Nanobody design against a Planctomycetia DUF1795 domain-containing protein

The nanobody covers a run of β-strands on this DUF1795 protein, along with a flanking helix and nearby loops. The surface mixes hydrophobic side chains with glutamates and glutamines. All structures and binding outcomes here are computer predictions, with nothing measured.

Target sequence: MSASYEKFGVRFLYPENWAVAEEQLNEWPRSVSVQSPTGAYWELQVYPSRMSPVRLTNEVLEAMRQIYTDIESKAVTEDLWSVTAKGYDLDFFCLDFLITCSVRCFRVGSRTCLLTCQAESREFESQQAVFAAITKSLLDNA

Starting nanobody: QVQLVESGGGLVQPGRSLRLSCAASGYIYIITRMAWYRQAPGKQRELVASITLIGIAQYADSVKGRFTISRDNGKNTVYLQMNSLKPEDTAVYYCNVNLWNYWGQGTQVTVSS

Numbering is sequential along each chain and follows no antibody scheme. Each candidate is built on the parent sequence, the best design at that point.

Candidate 1. For T52A/L99I, predicted binding goes down. In CDR3, Leu99 rests against target Ala21 and Glu22, whereas Ile99 finds no lasting partner. Binder position 52 makes little contact either way, so the altered branching at 99 is a plausible cause, though the pair cannot be separated.

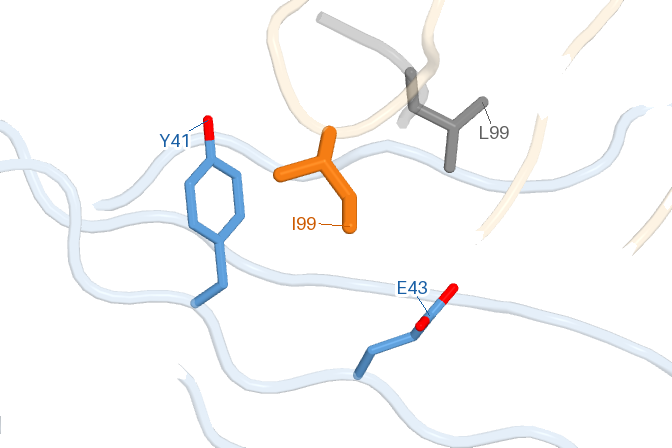
L99I near target Tyr41 and Glu43, with the old binder overlaid on the new pose, the old side chain gray, the new one orange and target residues blue. Only one of the repeated predictions is pictured each time, with dashes for its possible hydrogen bonds; the description keeps to bonds found in a majority of the models.

Candidate 2. So, I54E/Q58F versus the parent sequence: the variant is predicted to bind more weakly. In CDR2, Glu54 gains a hydrogen bond to target Tyr47 but gives up isoleucine's contact with target Val60. Phe58 moves against target Leu25 and cannot make glutamine's hydrogen bond to the target Pro29 backbone. Binder Tyr29 also loses two hydrogen bonds, so the cost may be spread out.

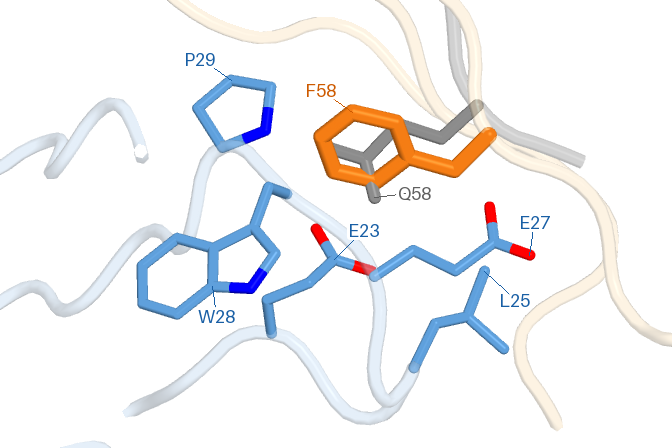
Q58F beside target Leu25, Glu27, Trp28 and Pro29.

Candidate 3. If the binder takes Y29V/S50H, the complex is expected to form less readily. In CDR1, Val29 still reaches target Ile99 and Gln118 but lacks tyrosine's hydrogen bond to the target Gly39 backbone. His50 touches target Glu23 without the hydrogen bond serine makes. Either loss could matter.

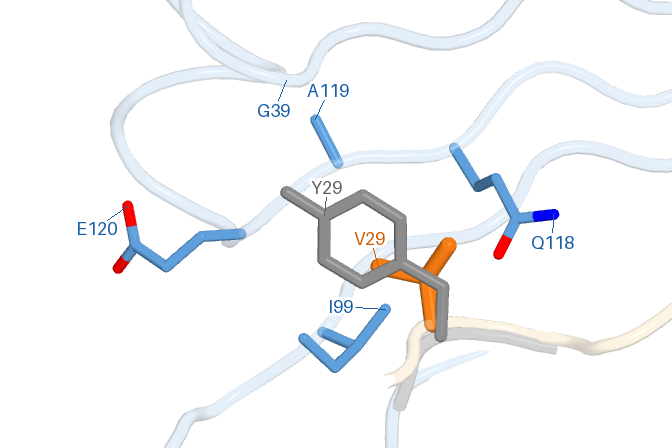
Y29V with target Gly39, Ile99, Gln118 and Ala119.

Candidate 4. It seems that T52S/Y59E is unfavorable to modelled binding. Binder position 52 stays marginal, while Glu59 loses the backbone hydrogen bond that Tyr59 makes to target Glu27. Repulsion between the two glutamates may be responsible.

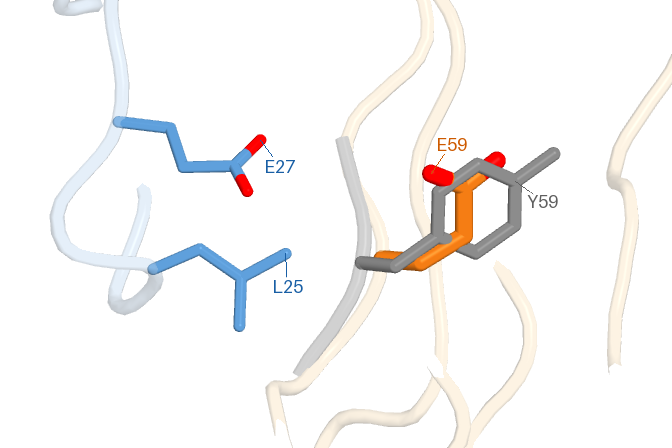
Y59E near target Leu25 and Glu27.

Candidate 5. With I28K, the binder outperforms the parent sequence in the prediction. Ile28 offers a backbone hydrogen bond to target Tyr68. Lys28 instead lies along target Cys94, Phe97 and Ile99 and forms a salt bridge with target Glu120. Lysine probably suits this spot because its carbon chain covers a hydrophobic patch while its amine reaches the acid. Although binder Tyr27 and Trp100 lose packing, I28K is carried forward.

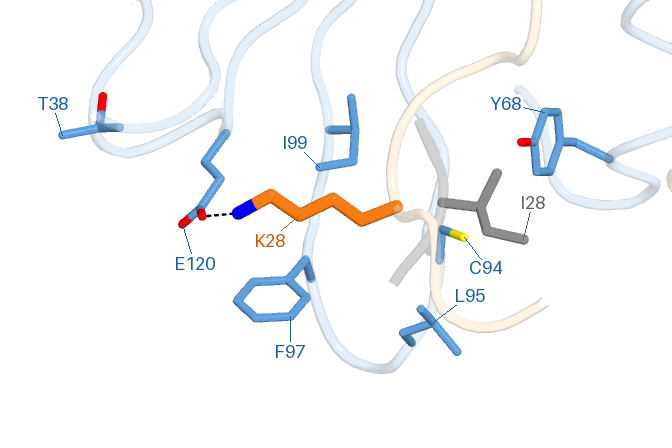
I28K among target Cys94, Phe97, Ile99 and Glu120.

Candidate 6. The binder bearing I30L is predicted to engage the target about as tightly as the parent sequence does. Leucine keeps the packing against target Met64 and the backbone hydrogen bond to target Gln118, while shedding contacts with target Tyr68 and Phe92. A similarly sized aliphatic residue appears adequate, but Ile30 stays.

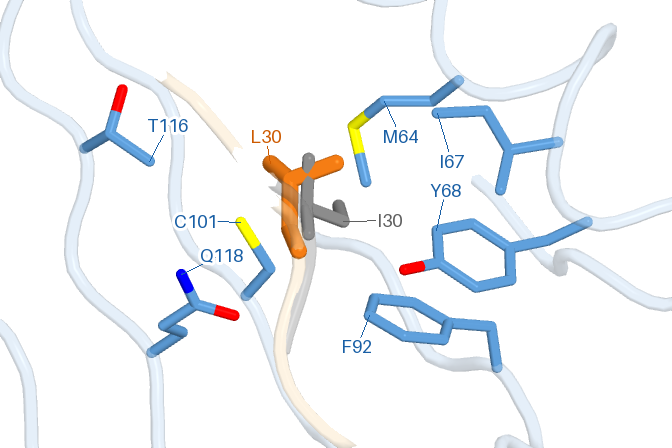
I30L with target Met64, Tyr68, Phe92 and Gln118.

Candidate 7. For L53D, predicted binding goes sharply down. Binder Leu53 sits against Ala63 and Met64 on the target helix, and aspartate loses both contacts. A short, charged side chain is probably a poor match for this nonpolar surface, which cannot replace the water around a carboxylate.

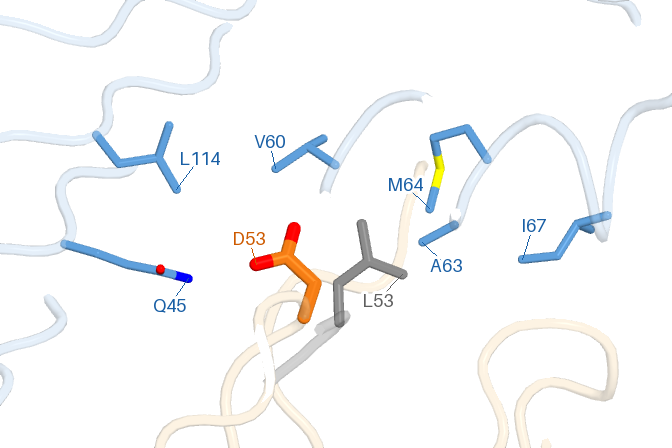
L53D near target Val60, Ala63 and Met64.

Candidate 8. So, Y27M against the parent sequence: computed binding is weaker. Both side chains only graze target Cys94 and Leu95, so the local contacts do not explain the result. Nearby, binder Ile30 loses contact with target Tyr68.

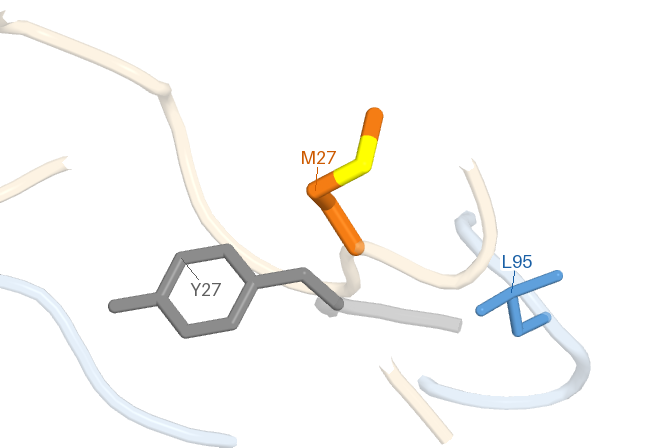
Y27M beside target Leu95.

Candidate 9. If the binder undergoes K28W, the complex is predicted to form less readily. Tryptophan gives up lysine's packing and its salt bridge to target Glu120, and merely brushes target Phe92 and Cys94. Hydrophobic bulk is apparently no substitute for a flexible chain with a positive tip.

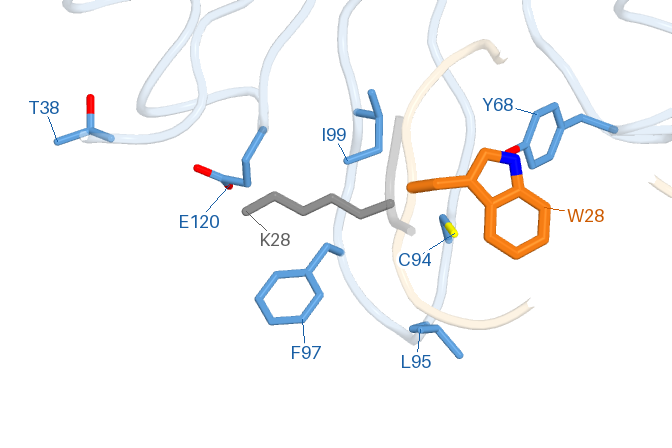
K28W with target Cys94, Phe97, Ile99 and Glu120.

Candidate 10. Placed in the parent sequence, I30W seems strongly unfavorable to predicted binding. Trp30 keeps isoleucine's partners and adds target Val60, Cys101 and Thr116, yet binder Lys28 loses packing against target Ile99 and Glu120. The ring may overfill the pocket and disturb the loop, so touching more residues need not mean fitting better.

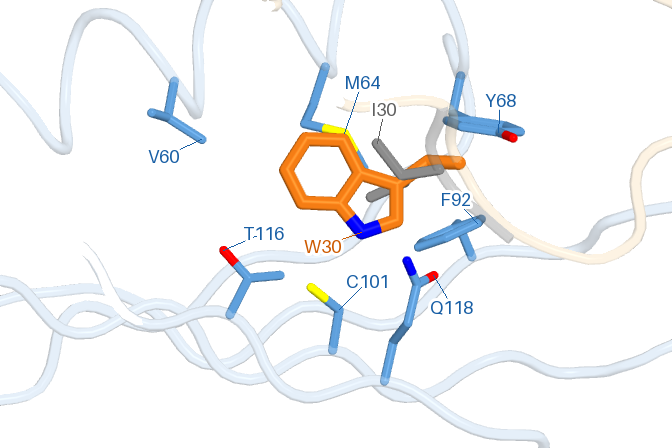
I30W among target Val60, Met64, Phe92, Cys101 and Thr116.

Candidate 11. With Y29K/L53I, the modelled binder falls far short of the parent sequence. Lys29 keeps the hydrogen bond to target Gly39 but loses target Ile99 and Ala119, and the salt bridge from neighboring Lys28 disappears. Ile53 trades target Met64 for Val60. Both CDR1 and CDR2 are affected, so neither replacement can take the blame alone.

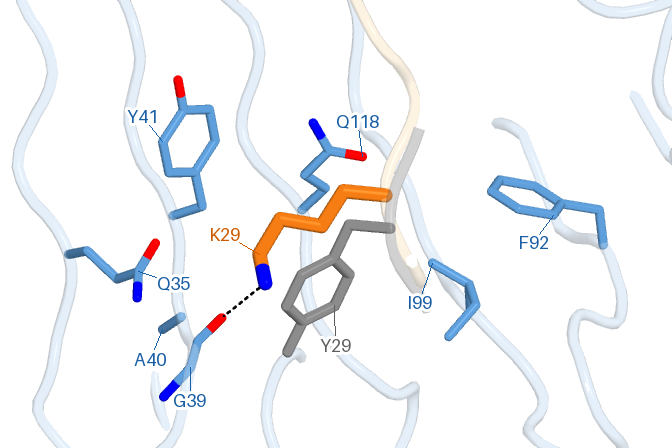
Y29K near target Gly39, Tyr41, Ile99 and Gln118.

Candidate 12. The binder bearing N98K/L99R is expected to hold the target less tightly. Lys98 loses asparagine's contact with target Tyr41. Arg99 picks up that ring and hydrogen-bonds to target Gln35, but leaves target Ala21 and Glu22. Neither new charge forms a salt bridge, which suggests that nearby acids alone are not enough to reward a basic residue.

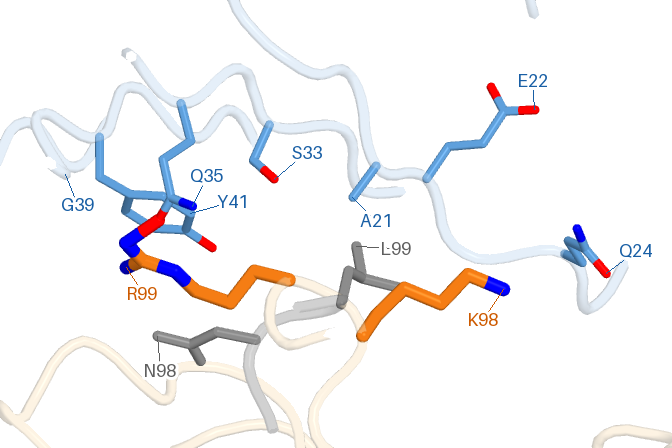
N98K/L99R with target Ala21, Glu22, Gln35 and Tyr41.

Candidate 13. For I54Q/N98H, the predicted direction is downward. Gln54 and His98 gain hydrogen bonds to target Tyr47 and Tyr41, respectively, but isoleucine's packing against target Glu59 and Val60 is gone. As with Glu54 earlier, a polar contact may not repay lost packing on the helix.

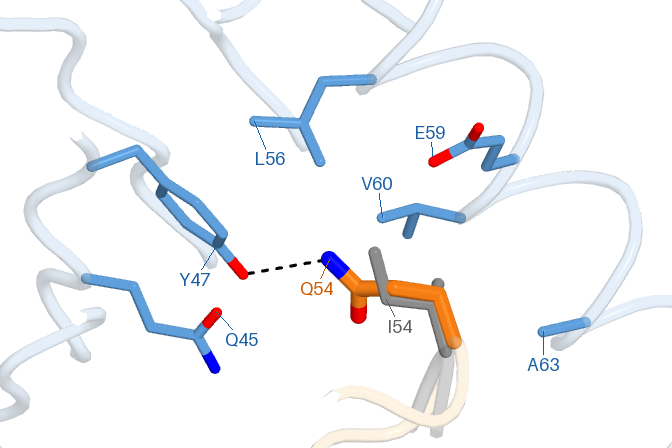
I54Q beside target Tyr47, Glu59 and Val60.

Candidate 14. So, A57G/L99F versus the parent sequence: the variant is predicted to bind more tightly. Phe99 keeps leucine's contacts with target Ala21 and Glu22 and extends to Glu23. Binder position 57 hardly meets target Glu27 before or after. The broader ring is the visible change, but glycine could also help through backbone freedom, and both replacements join the parent sequence.

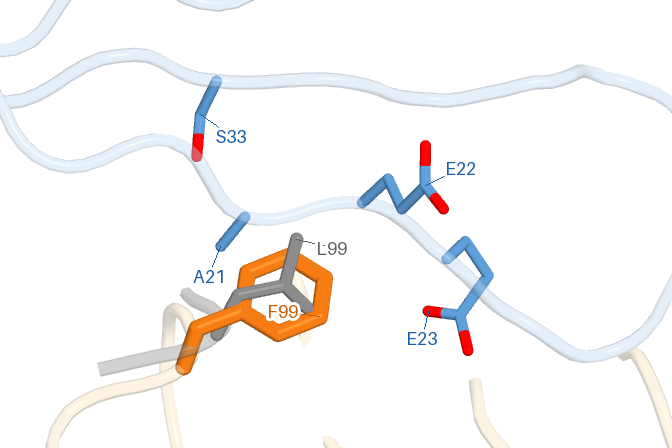
L99F along target Ala21, Glu22 and Glu23.

Candidate 15. If the binder takes Y29R/Q58E, the modelled complex forms less readily. Arg29 hydrogen-bonds to the target backbone at Thr38 and Gly39 but loses target Ile99 and Ala119, and binder Lys28 sheds much of its packing. Glu58 loses the bond to target Pro29 and puts a negative charge near target Glu23, probably adding repulsion.

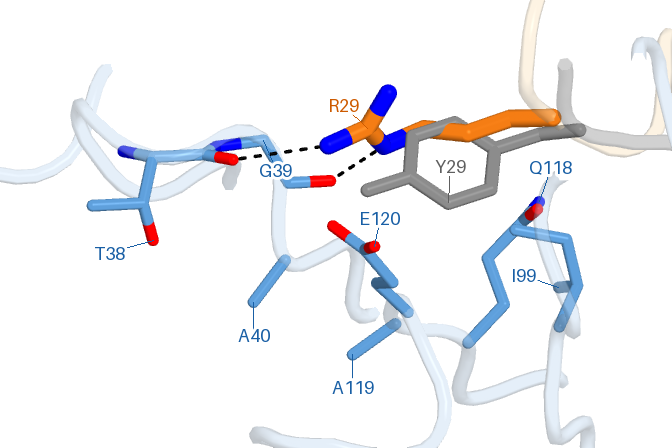
Y29R with target Thr38, Gly39, Ile99 and Gln118.

Candidate 16. It seems that L53Y/G57R is highly unfavorable to computed binding. Tyr53 keeps target Met64 but swaps Ala63 for Val60, while Arg57 makes no salt bridge with nearby target Glu27. Binder Ile30 also loses target Ile67 and Tyr68. Together with the aspartate and isoleucine variants, this suggests that position 53 depends on leucine's shape as well as its hydrophobicity.

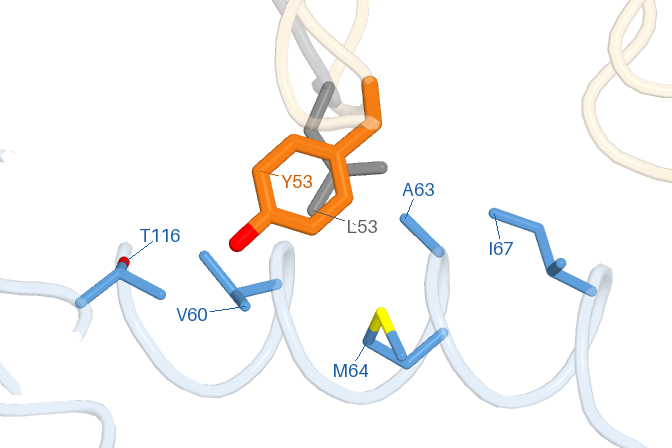
L53Y against target Val60, Ala63, Met64 and Ile67.

Candidate 17. With Q58L/W100Q, the binder is predicted to outperform the parent sequence. Leu58 keeps the packing against target Leu25 and Glu27, without glutamine's hydrogen bond to target Pro29. Gln100 hydrogen-bonds to target Gln35, which tryptophan only skims. The gain could come from the nonpolar match, the new bond or both, and the pair is kept.

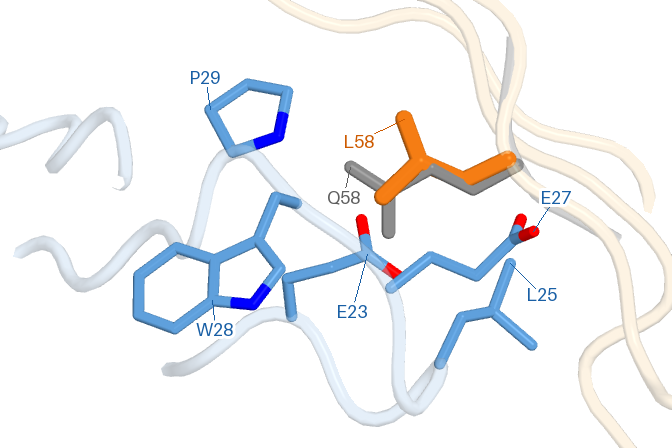
Q58L near target Leu25, Glu27 and Pro29.

Candidate 18. The binder bearing Y29P is predicted to engage the target less tightly. Proline loses tyrosine's hydrogen bond to target Gly39 and its broad packing, including target Tyr41, Ile99 and Ala119. The salt bridge from binder Lys28 goes too, suggesting that Tyr29 also helps position its neighbor.

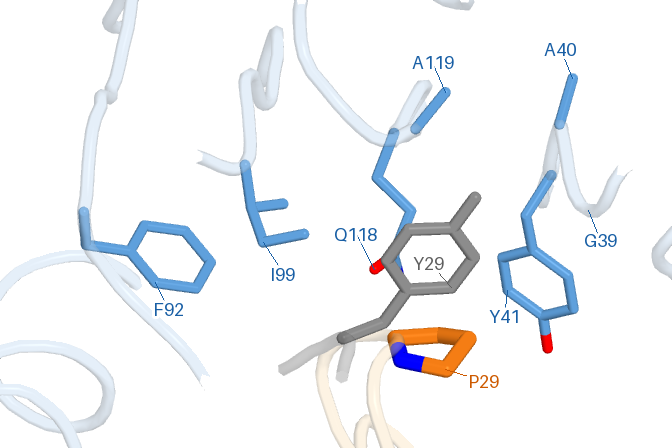
Y29P with target Gly39, Tyr41, Ile99 and Ala119.

The best design overall is candidate 17, which carries I28K/A57G/Q58L/L99F/W100Q and is predicted to bind far better than the starting nanobody.

Final sequence: QVQLVESGGGLVQPGRSLRLSCAASGYKYIITRMAWYRQAPGKQRELVASITLIGIGLYADSVKGRFTISRDNGKNTVYLQMNSLKPEDTAVYYCNVNFQNYWGQGTQVTVSS

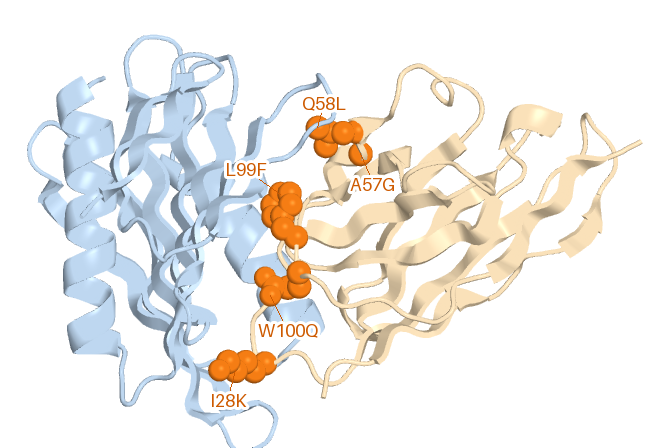
The final complex, with the target pale blue, the binder pale orange and side chains that differ from the start as orange spheres.

In CDR1, the predictions favor Lys28 reaching target Glu120, Tyr29 combining broad packing with a bond to the target backbone, and isoleucine or leucine at 30. In CDR2 they favor Leu53 against target Ala63 and Met64. Paired replacements give more tentative support to nonpolar Ile54 and Leu58, aromatic Phe99 and polar Gln100. Around these, binder Thr32, Arg33, Ser50 and Lys64 supply polar or charged partners for target glutamates.

The predictions disfavor tryptophan at binder position 28 or 30, aspartate at 53, and the tested departures from Tyr27 and Tyr29. New acids near target Glu23 and Glu27 also look risky. Overall, they favor side chains that fit their own patch while preserving their neighbors' key contacts.